The starting design was a nanobody (VHH) of 113 residues, set against a bacterial KR domain-containing protein.

Target sequence: MKLKRRVAIVTGGASGIGAATVRRFVAEGATVVLTDLSERGELLAHELAGAGYAVRSSRVDVTRKHEVRELVAAVVLEFDRLDIMVANAGIAQQAVPVESLTSEAWR

Starting nanobody: QVQLVESGGGLVQPGRSLRLSCAASGYTVGIGRMAWYRQAPGKQRELVASISGRGNTNYADSVKGRFTISRDNGKNTVYLQMNSLKPEDTAVYYCNVRGGEYWGQGTQVTVSS

In silico complex, binder last:
């Protein structure tokens, strides 16, 4: 599994290329947080979690900086790391080691 | 949507025990960190205990050795075992997921003679 123990955010992850990316990432062993403003995101996350994959959704408006910052902080608190962030308009991979975040993200 | 339902609170005498439950729906217990917080009247909400996706636990100093966080992934539920309860443990207890994004409605714990 190429992404074993990796943590990814996939923006726009409930439709089209985003959903395919989410499915591919969880199949390769990643934990995935997908973002979508619609309930489709929660439905996809529910389907994949029911199949035993480590996935959840988040309703985040990715055009708003404070929501994205809060999402990243929450993901690091939840999973202790963030390795990959995939933008819906294209695919970009970026590793963010958990040690680059302060201990105050806990509280 | 994510829903968290706390239960198991009540009125108990000092020195007794309670077990709180947090049943989750729309979120898979065990994929990430979950936590218990509490809020006494007029005070800020404070962290009590957390359990990471890998199972590592963390406790507030005031409850170490008395409280135990655990989970049952098959029941999609996280627990807080509270032993040796003291009056200062009186609070509404909340469970929390997704880095604080989702909270339950809380369950009241009252420790009083």

Residues are numbered sequentially along each chain, without an antibody numbering scheme. All structures and changes in binding described here were computed, and none was measured.

The nanobody sat across a target strand and a neighbouring helix. In its CDR1, Tyr27 lay against the target's Arg56 and Glu78 and hydrogen-bonded to the latter, while Ile31 rested on Ala54 and Phe79. The binder's Arg33 gripped the end of the helix, packing on Glu78, hydrogen-bonding to the backbone at Leu77 and Glu78, and forming a salt bridge with Asp80. From CDR3, Arg98 reached the target's Arg56, Ser57, Ser58 and Glu78.

## Round 1: CDR2 positions 52 and 56

S52T+N56D was predicted to be tolerated, with no appreciable change. The binder's Thr52 grazed the target's Asp80 just as serine had, and neither Asn56 nor its replacement made a lasting contact. The starting sequence remained the working design.

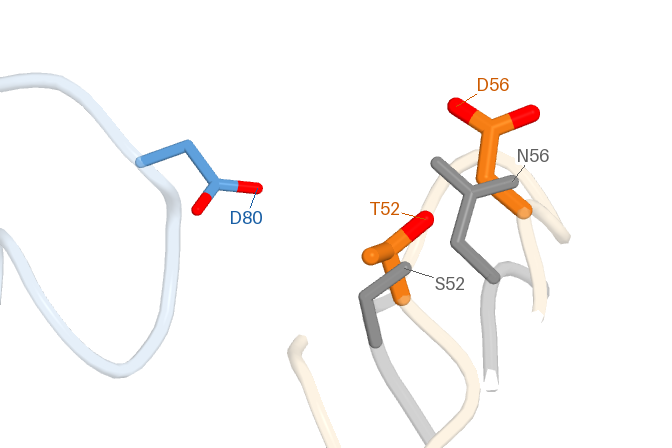
S52T+N56D near target Asp80, with old side chains gray, new ones orange and target residues blue. Only one of the repeated predictions is pictured each time, with dashes for its possible hydrogen bonds; only those that persist from model to model count as bonds in the text.

## Round 2: CDR3 position 98

R98N was predicted to be damaging. The binder's Arg98 had hydrogen-bonded to the target's Ser58 and the backbone of Ser57, though it also brought positive charge close to Arg56. With the shorter, neutral asparagine, no reliable pose emerged, so removing that charge was apparently not enough to help. Arginine stayed.

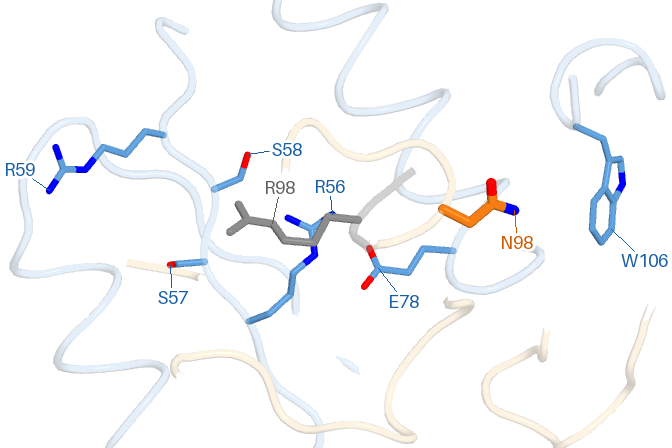
R98N laid onto the earlier pose, near target Arg56, Ser57, Ser58 and Glu78.

## Round 3: Positions 31 and 54

I31L+R54F was predicted to be severely damaging and was dropped. The binder's Ile31 had covered the target's Ala54 and Phe79, whereas its Arg54, in CDR2, had no stable partner. The variant's placement was uncertain, and the loss could not be assigned to either mutation.

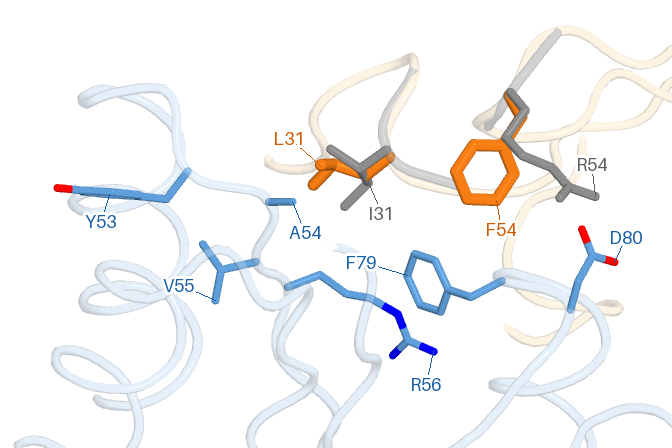
I31L+R54F laid onto the earlier pose, near target Ala54, Arg56 and Phe79.

## Round 4: Positions 31 and 98

I31M+R98A was predicted to be advantageous and became the working design. The binder's flexible Met31 kept the target's Ala54 and Phe79 and also reached Val55. Ala98 gave up arginine's contacts, including the like-charge approach to Arg56, and settled against the nonpolar Leu77.

The whole pose shifted. The binder's Val97 now packed against Glu78, while its Thr28 and Tyr102 hydrogen-bonded to the target backbone at Tyr53 and Ser57, respectively. The gain may have come from this reseating, and neither mutation could claim it alone.

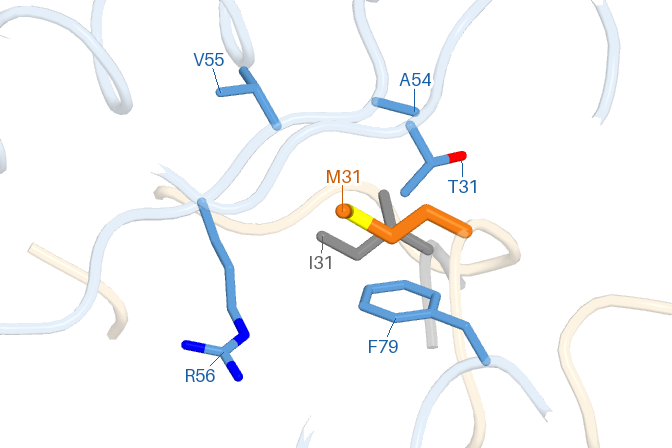
I31M beside target Ala54, Val55 and Phe79.

## Round 5: Positions 54 and 101

R54Q+E101H, too, was predicted to be advantageous and was carried forward. In the shifted pose, the binder's Arg54 lay near the target's Arg5, and neutral glutamine removed that pairing of positive charges. Position 101 in CDR3 had no persistent contact as either glutamate or histidine. Relief of repulsion was a plausible cause, though the mutations were not tested separately.

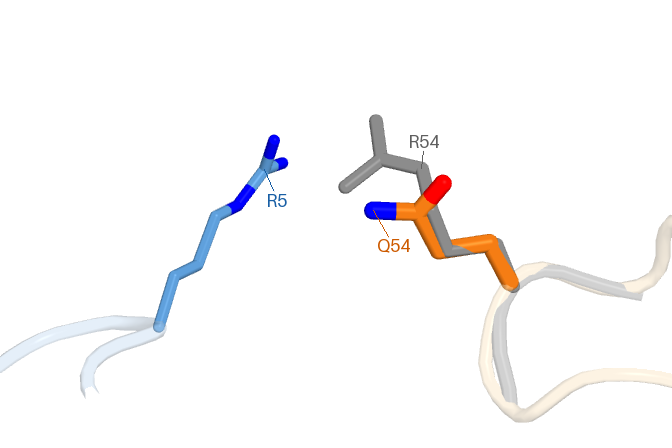
R54Q near target Arg5.

## Round 6: Positions 33 and 99

For R33S+G99D, the predicted effect was heavily damaging, and no dependable pose was found. Serine lacked the length and charge for the salt bridge that the binder's Arg33 made with the target's Asp80. Aspartate put an acid where Gly99 had skimmed the target's Ala74 and Leu77, near the acidic Glu78. Either could have been responsible, and both were discarded.

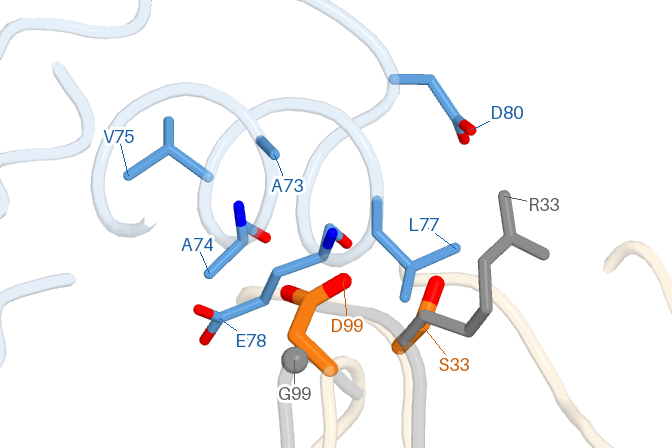
R33S+G99D laid onto the earlier pose, near target Ala74, Leu77, Glu78 and Asp80.

## Round 7: CDR2 position 52

S52G was predicted to be damaging, so serine stayed. The light touch on the target's Asp80 vanished, as did the hydrogen bonds from the binder's Arg33 and Tyr102 to the backbone of Leu77 and Ser57. New packing between the binder's Met31 and the target's Arg56 did not compensate. Since threonine had been tolerated earlier, a small side chain here may have steadied the surrounding loops.

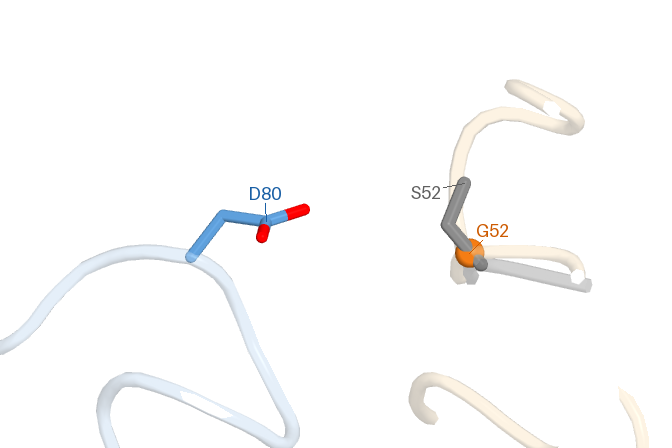
S52G near target Asp80.

## Round 8: CDR3 position 99

On its own, G99F was predicted to be strongly damaging and was not kept. The binder's Gly99 lay just off the target helix at Ala74 and Leu77, and with phenylalanine the complex could not be placed with confidence. There may have been no room for a ring, or the loop may have needed a backbone shape that glycine allows.

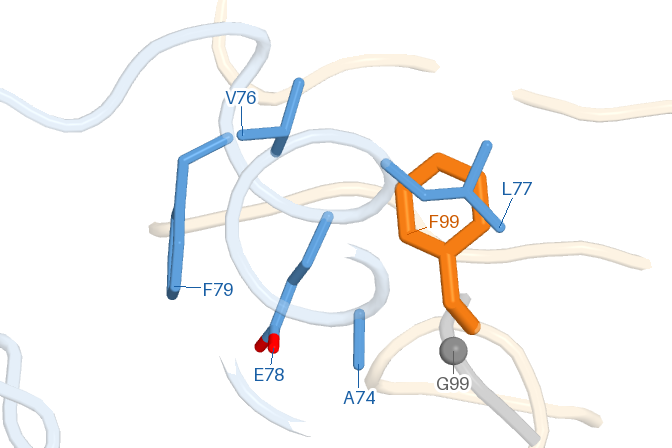
G99F laid onto the earlier pose, near target Ala74, Leu77 and Glu78.

## Round 9: Positions 27 and 52

Y27V+S52G was predicted to be very damaging, with no trustworthy pose, and was set aside. Valine had neither the broad ring that the binder's Tyr27 laid against the target's Arg56 and Glu78 nor the hydroxyl for bonding to Glu78. S52G alone had cost less, suggesting that losing tyrosine added to the harm.

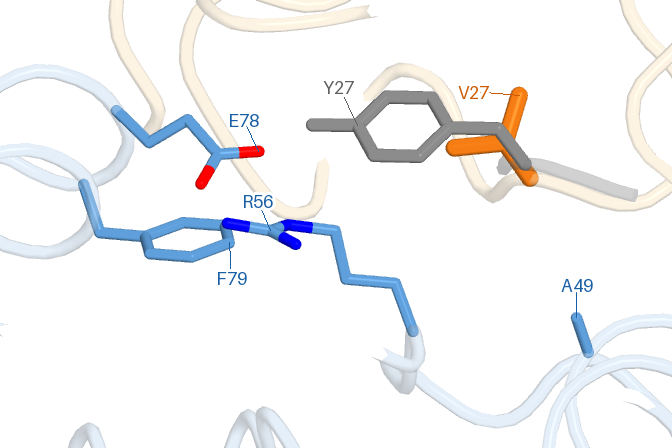
Y27V near target Arg56 and Glu78.

## Round 10: CDR1 positions 32 and 33

The prediction for G32N+R33H was sharply damaging. Asparagine added bulk where the binder's Gly32 brushed the target's Glu78 and Phe79. Histidine, shorter than arginine and mostly uncharged, was a poor candidate for the salt bridge to Asp80. No clear pose survived to distinguish these explanations, and the pair was dropped.

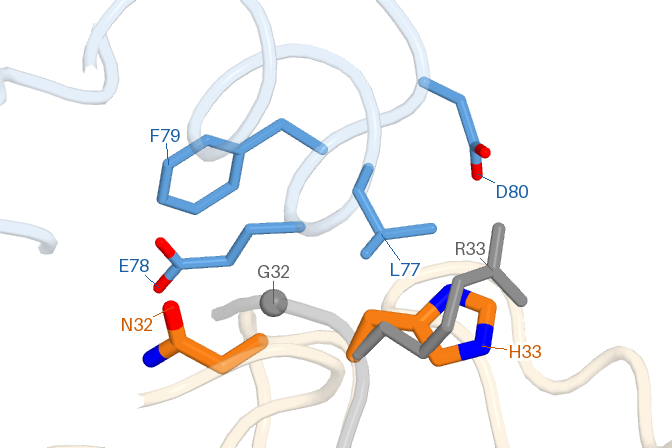
G32N+R33H laid onto the earlier pose, near target Glu78, Phe79 and Asp80.

## Round 11: Positions 32 and 99

G32A+G99R was also predicted to be severely damaging, leaving the pose unresolved and the working design unchanged. Both binder glycines had lain close to the target helix, Gly32 by Glu78 and Phe79, and Gly99 by Ala74 and Leu77. Acidic, aromatic and basic replacements at 99 had now all appeared in large predicted losses, hinting at a problem of space or backbone shape. Alanine's share was unknown.

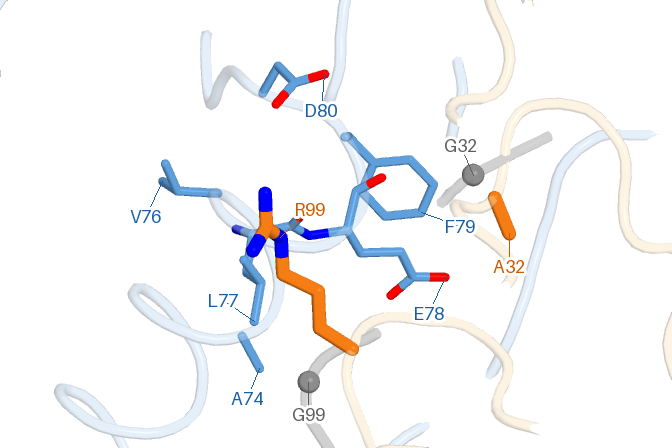
G32A+G99R laid onto the earlier pose, near target Ala74, Leu77, Glu78 and Phe79.

## Round 12: CDR1 positions 28 and 31

T28S+M31I was predicted to be damaging and was not adopted. The binder's Ser28 lost threonine's hydrogen bond to the backbone of the target's Tyr53, and Ile31 held Ala54 and Phe79 but no longer Val55. The binder's Tyr102 also came away from the target's Arg56. The losses were spread too widely to blame on one mutation.

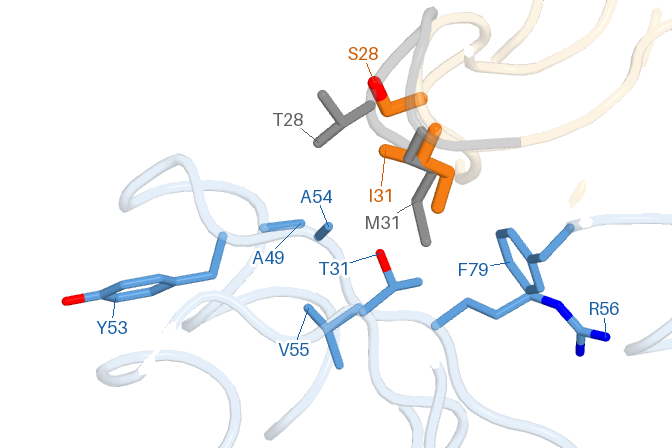
T28S+M31I near target Tyr53, Ala54, Val55 and Phe79.

## Round 13: CDR3 position 101

A single mutation, H101Y, was predicted to be highly damaging. The binder's His101 had no regular partner, while tyrosine made glancing contact with the target's Arg56, Ser58, Val60 and Ala74. These contacts did not explain so large a loss, and histidine was retained.

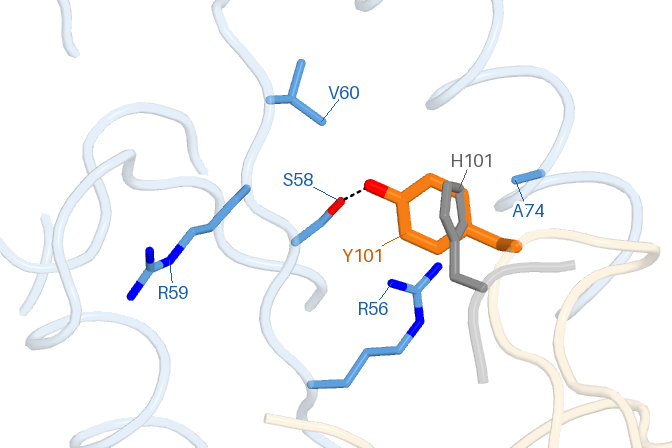
H101Y near target Arg56, Ser58, Val60 and Ala74.

## Round 14: CDR1 position 31

M31L was predicted to be advantageous and entered the working design. The binder's Leu31 stayed on the target's Ala54 and Phe79 and exchanged Val55 for Arg56. The gain came even though the binder's Thr28 and Tyr102 lost their hydrogen bonds and Tyr102 no longer packed against Arg56, which suggested that a good nonpolar fit mattered more. Leucine's presence in the round 3 loss therefore probably reflected the accompanying R54F or the earlier background.

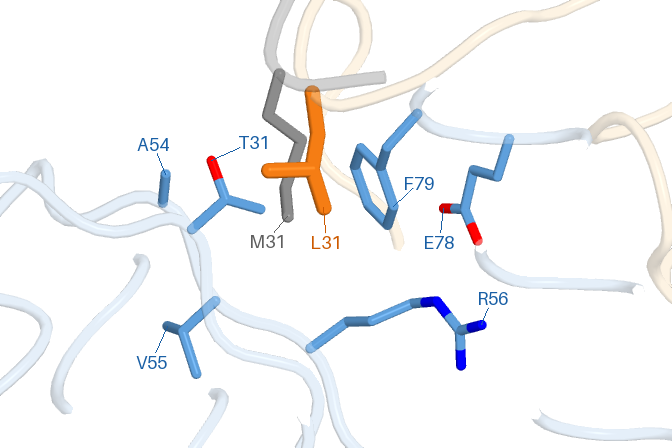
M31L beside target Ala54, Val55, Arg56 and Phe79.

## Round 15: CDR1 positions 31 and 33

L31Y+R33T was predicted to be badly damaging and yielded no credible pose. The binder's Tyr31 may have been too large for the site among the target's Ala54, Arg56 and Phe79, and Thr33 could not form a salt bridge to Asp80. Neither was kept.

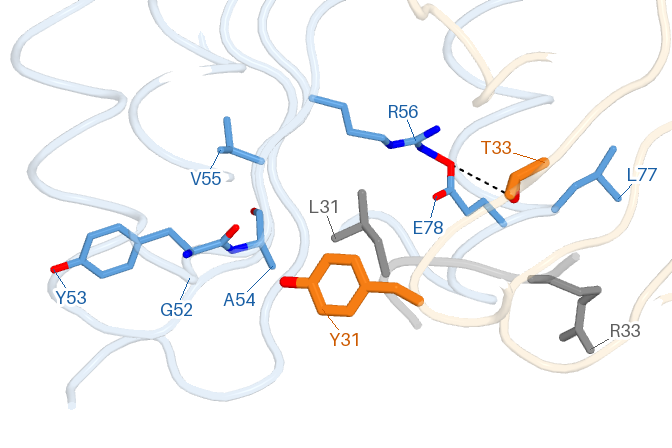
L31Y+R33T near target Ala54, Arg56, Leu77 and Glu78.

## Round 16: CDR1 position 31

Returning to the starting residue with L31I was predicted to be damaging, so leucine stayed. Isoleucine still touched the target's Ala54 and Phe79 but lost Arg56. Because the two residues are isomers, shape was the likely cause: isoleucine branches next to the backbone, while leucine carries its fork farther out.

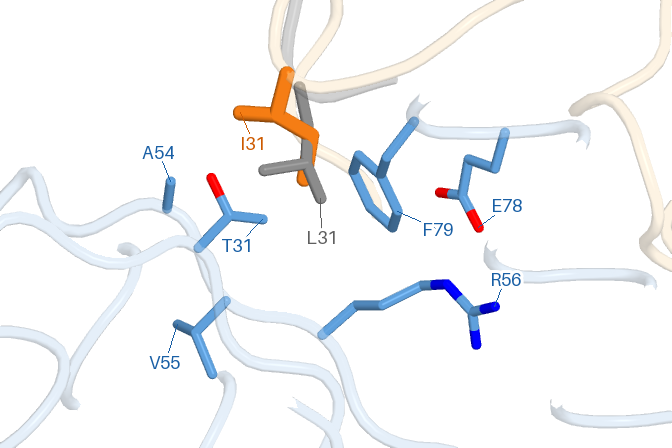
L31I beside target Ala54, Arg56 and Phe79.

## Round 17: Positions 53 and 98

G53P+A98G was predicted to be strongly damaging and was discarded. Without alanine's methyl group, binder position 98 went from packing against the target's Leu77 to merely brushing Ala74, Leu77 and Glu78. Position 53 had no sustained contact before or after, but proline could have distorted CDR2, so the cause remained shared or uncertain.

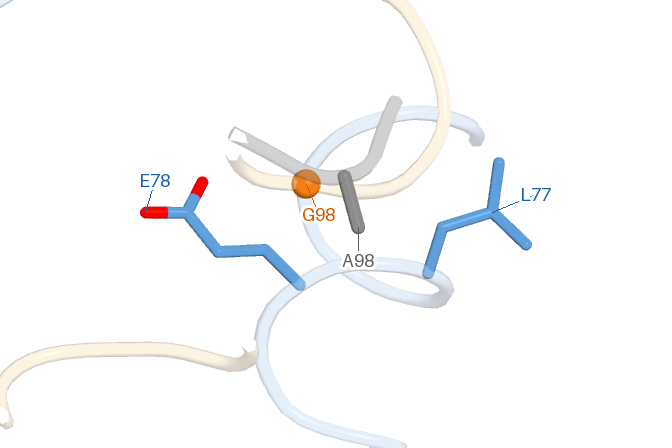
A98G near target Leu77 and Glu78.

## Round 18: CDR1 position 33

R33K was predicted to be advantageous and was carried forward. The binder's Lys33 preserved the salt bridge to the target's Asp80, along with the packing and backbone-to-backbone hydrogen bond at Glu78. It gave up the hydrogen bond to Leu77, which was evidently dispensable. The contacts did not account for the gain, though lysine's slimmer tip may have fitted more easily.

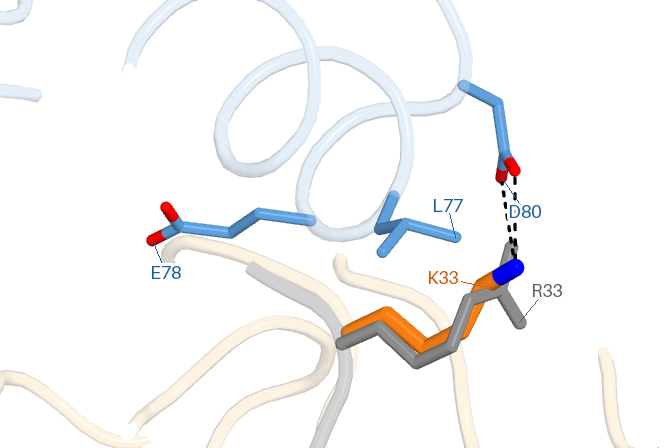
R33K beside target Leu77, Glu78 and Asp80.

## Round 19: CDR1 positions 28 and 31

T28W+L31I was predicted to be severely damaging and was not kept. The binder's Thr28 had only grazed the target's Ala49, and Leu31 had rested on Ala54, Arg56 and Phe79. The variant had no convincing pose. L31I alone had been less harmful, so the bulky tryptophan probably deepened the loss.

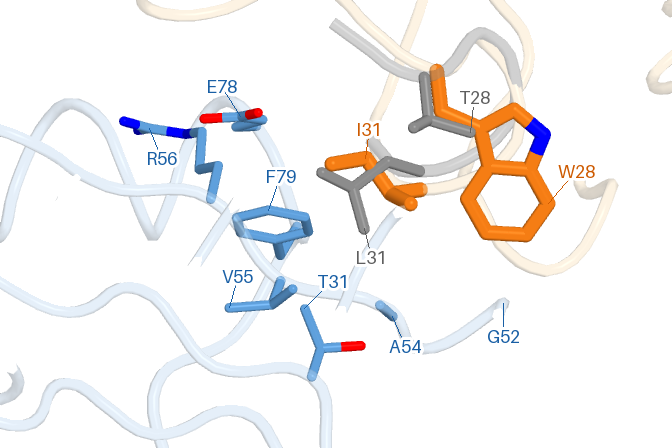
T28W+L31I near target Ala54, Arg56 and Phe79.

## The final design and the target's preferences

The best design was the one from round 18. It carried I31L+R33K+R54Q+R98A+E101H and was predicted to bind far better than the start, with a confidently modelled interface.

Final nanobody: QVQLVESGGGLVQPGRSLRLSCAASGYTVGLGKMAWYRQAPGKQRELVASISGQGNTNYADSVKGRFTISRDNGKNTVYLQMNSLKPEDTAVYYCNVAGGHYWGQGTQVTVSS

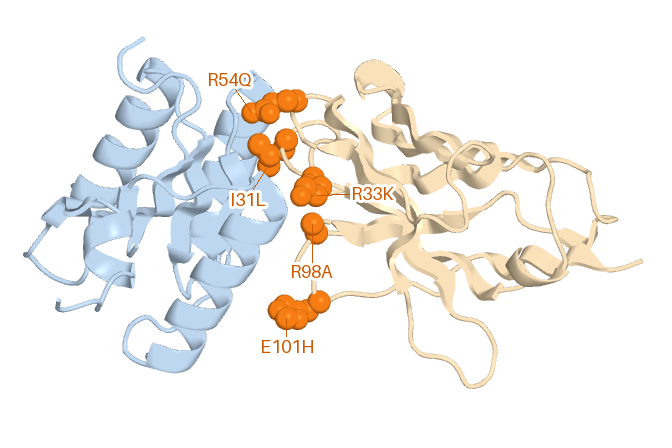
The final complex, with the target pale blue, the binder pale orange and side chains that differ from the start as orange spheres.

The predictions favored an interface carried by CDR1. At binder position 27, they kept a tyrosine spanning the target's Arg56 and Glu78 and hydrogen-bonding to Glu78. At 31, they preferred a medium-sized nonpolar side chain against Ala54, Arg56 and Phe79, with leucine ahead of methionine and isoleucine. At 33, they favored a long, positive side chain reaching Asp80, with lysine ahead of arginine. CDR3 supplied compact nonpolar support, with Val97 on the target's Glu78 and Ala98 on Leu77.

The predictions argued against replacing the binder's Gly99, putting glycine at 52 or placing tyrosine at 101. On weaker evidence from paired mutations, they also favored keeping Gly32 and Gly53, and avoiding large rings at 28 and 31, short or uncharged residues at 33, and positive charge near the target's Arg5.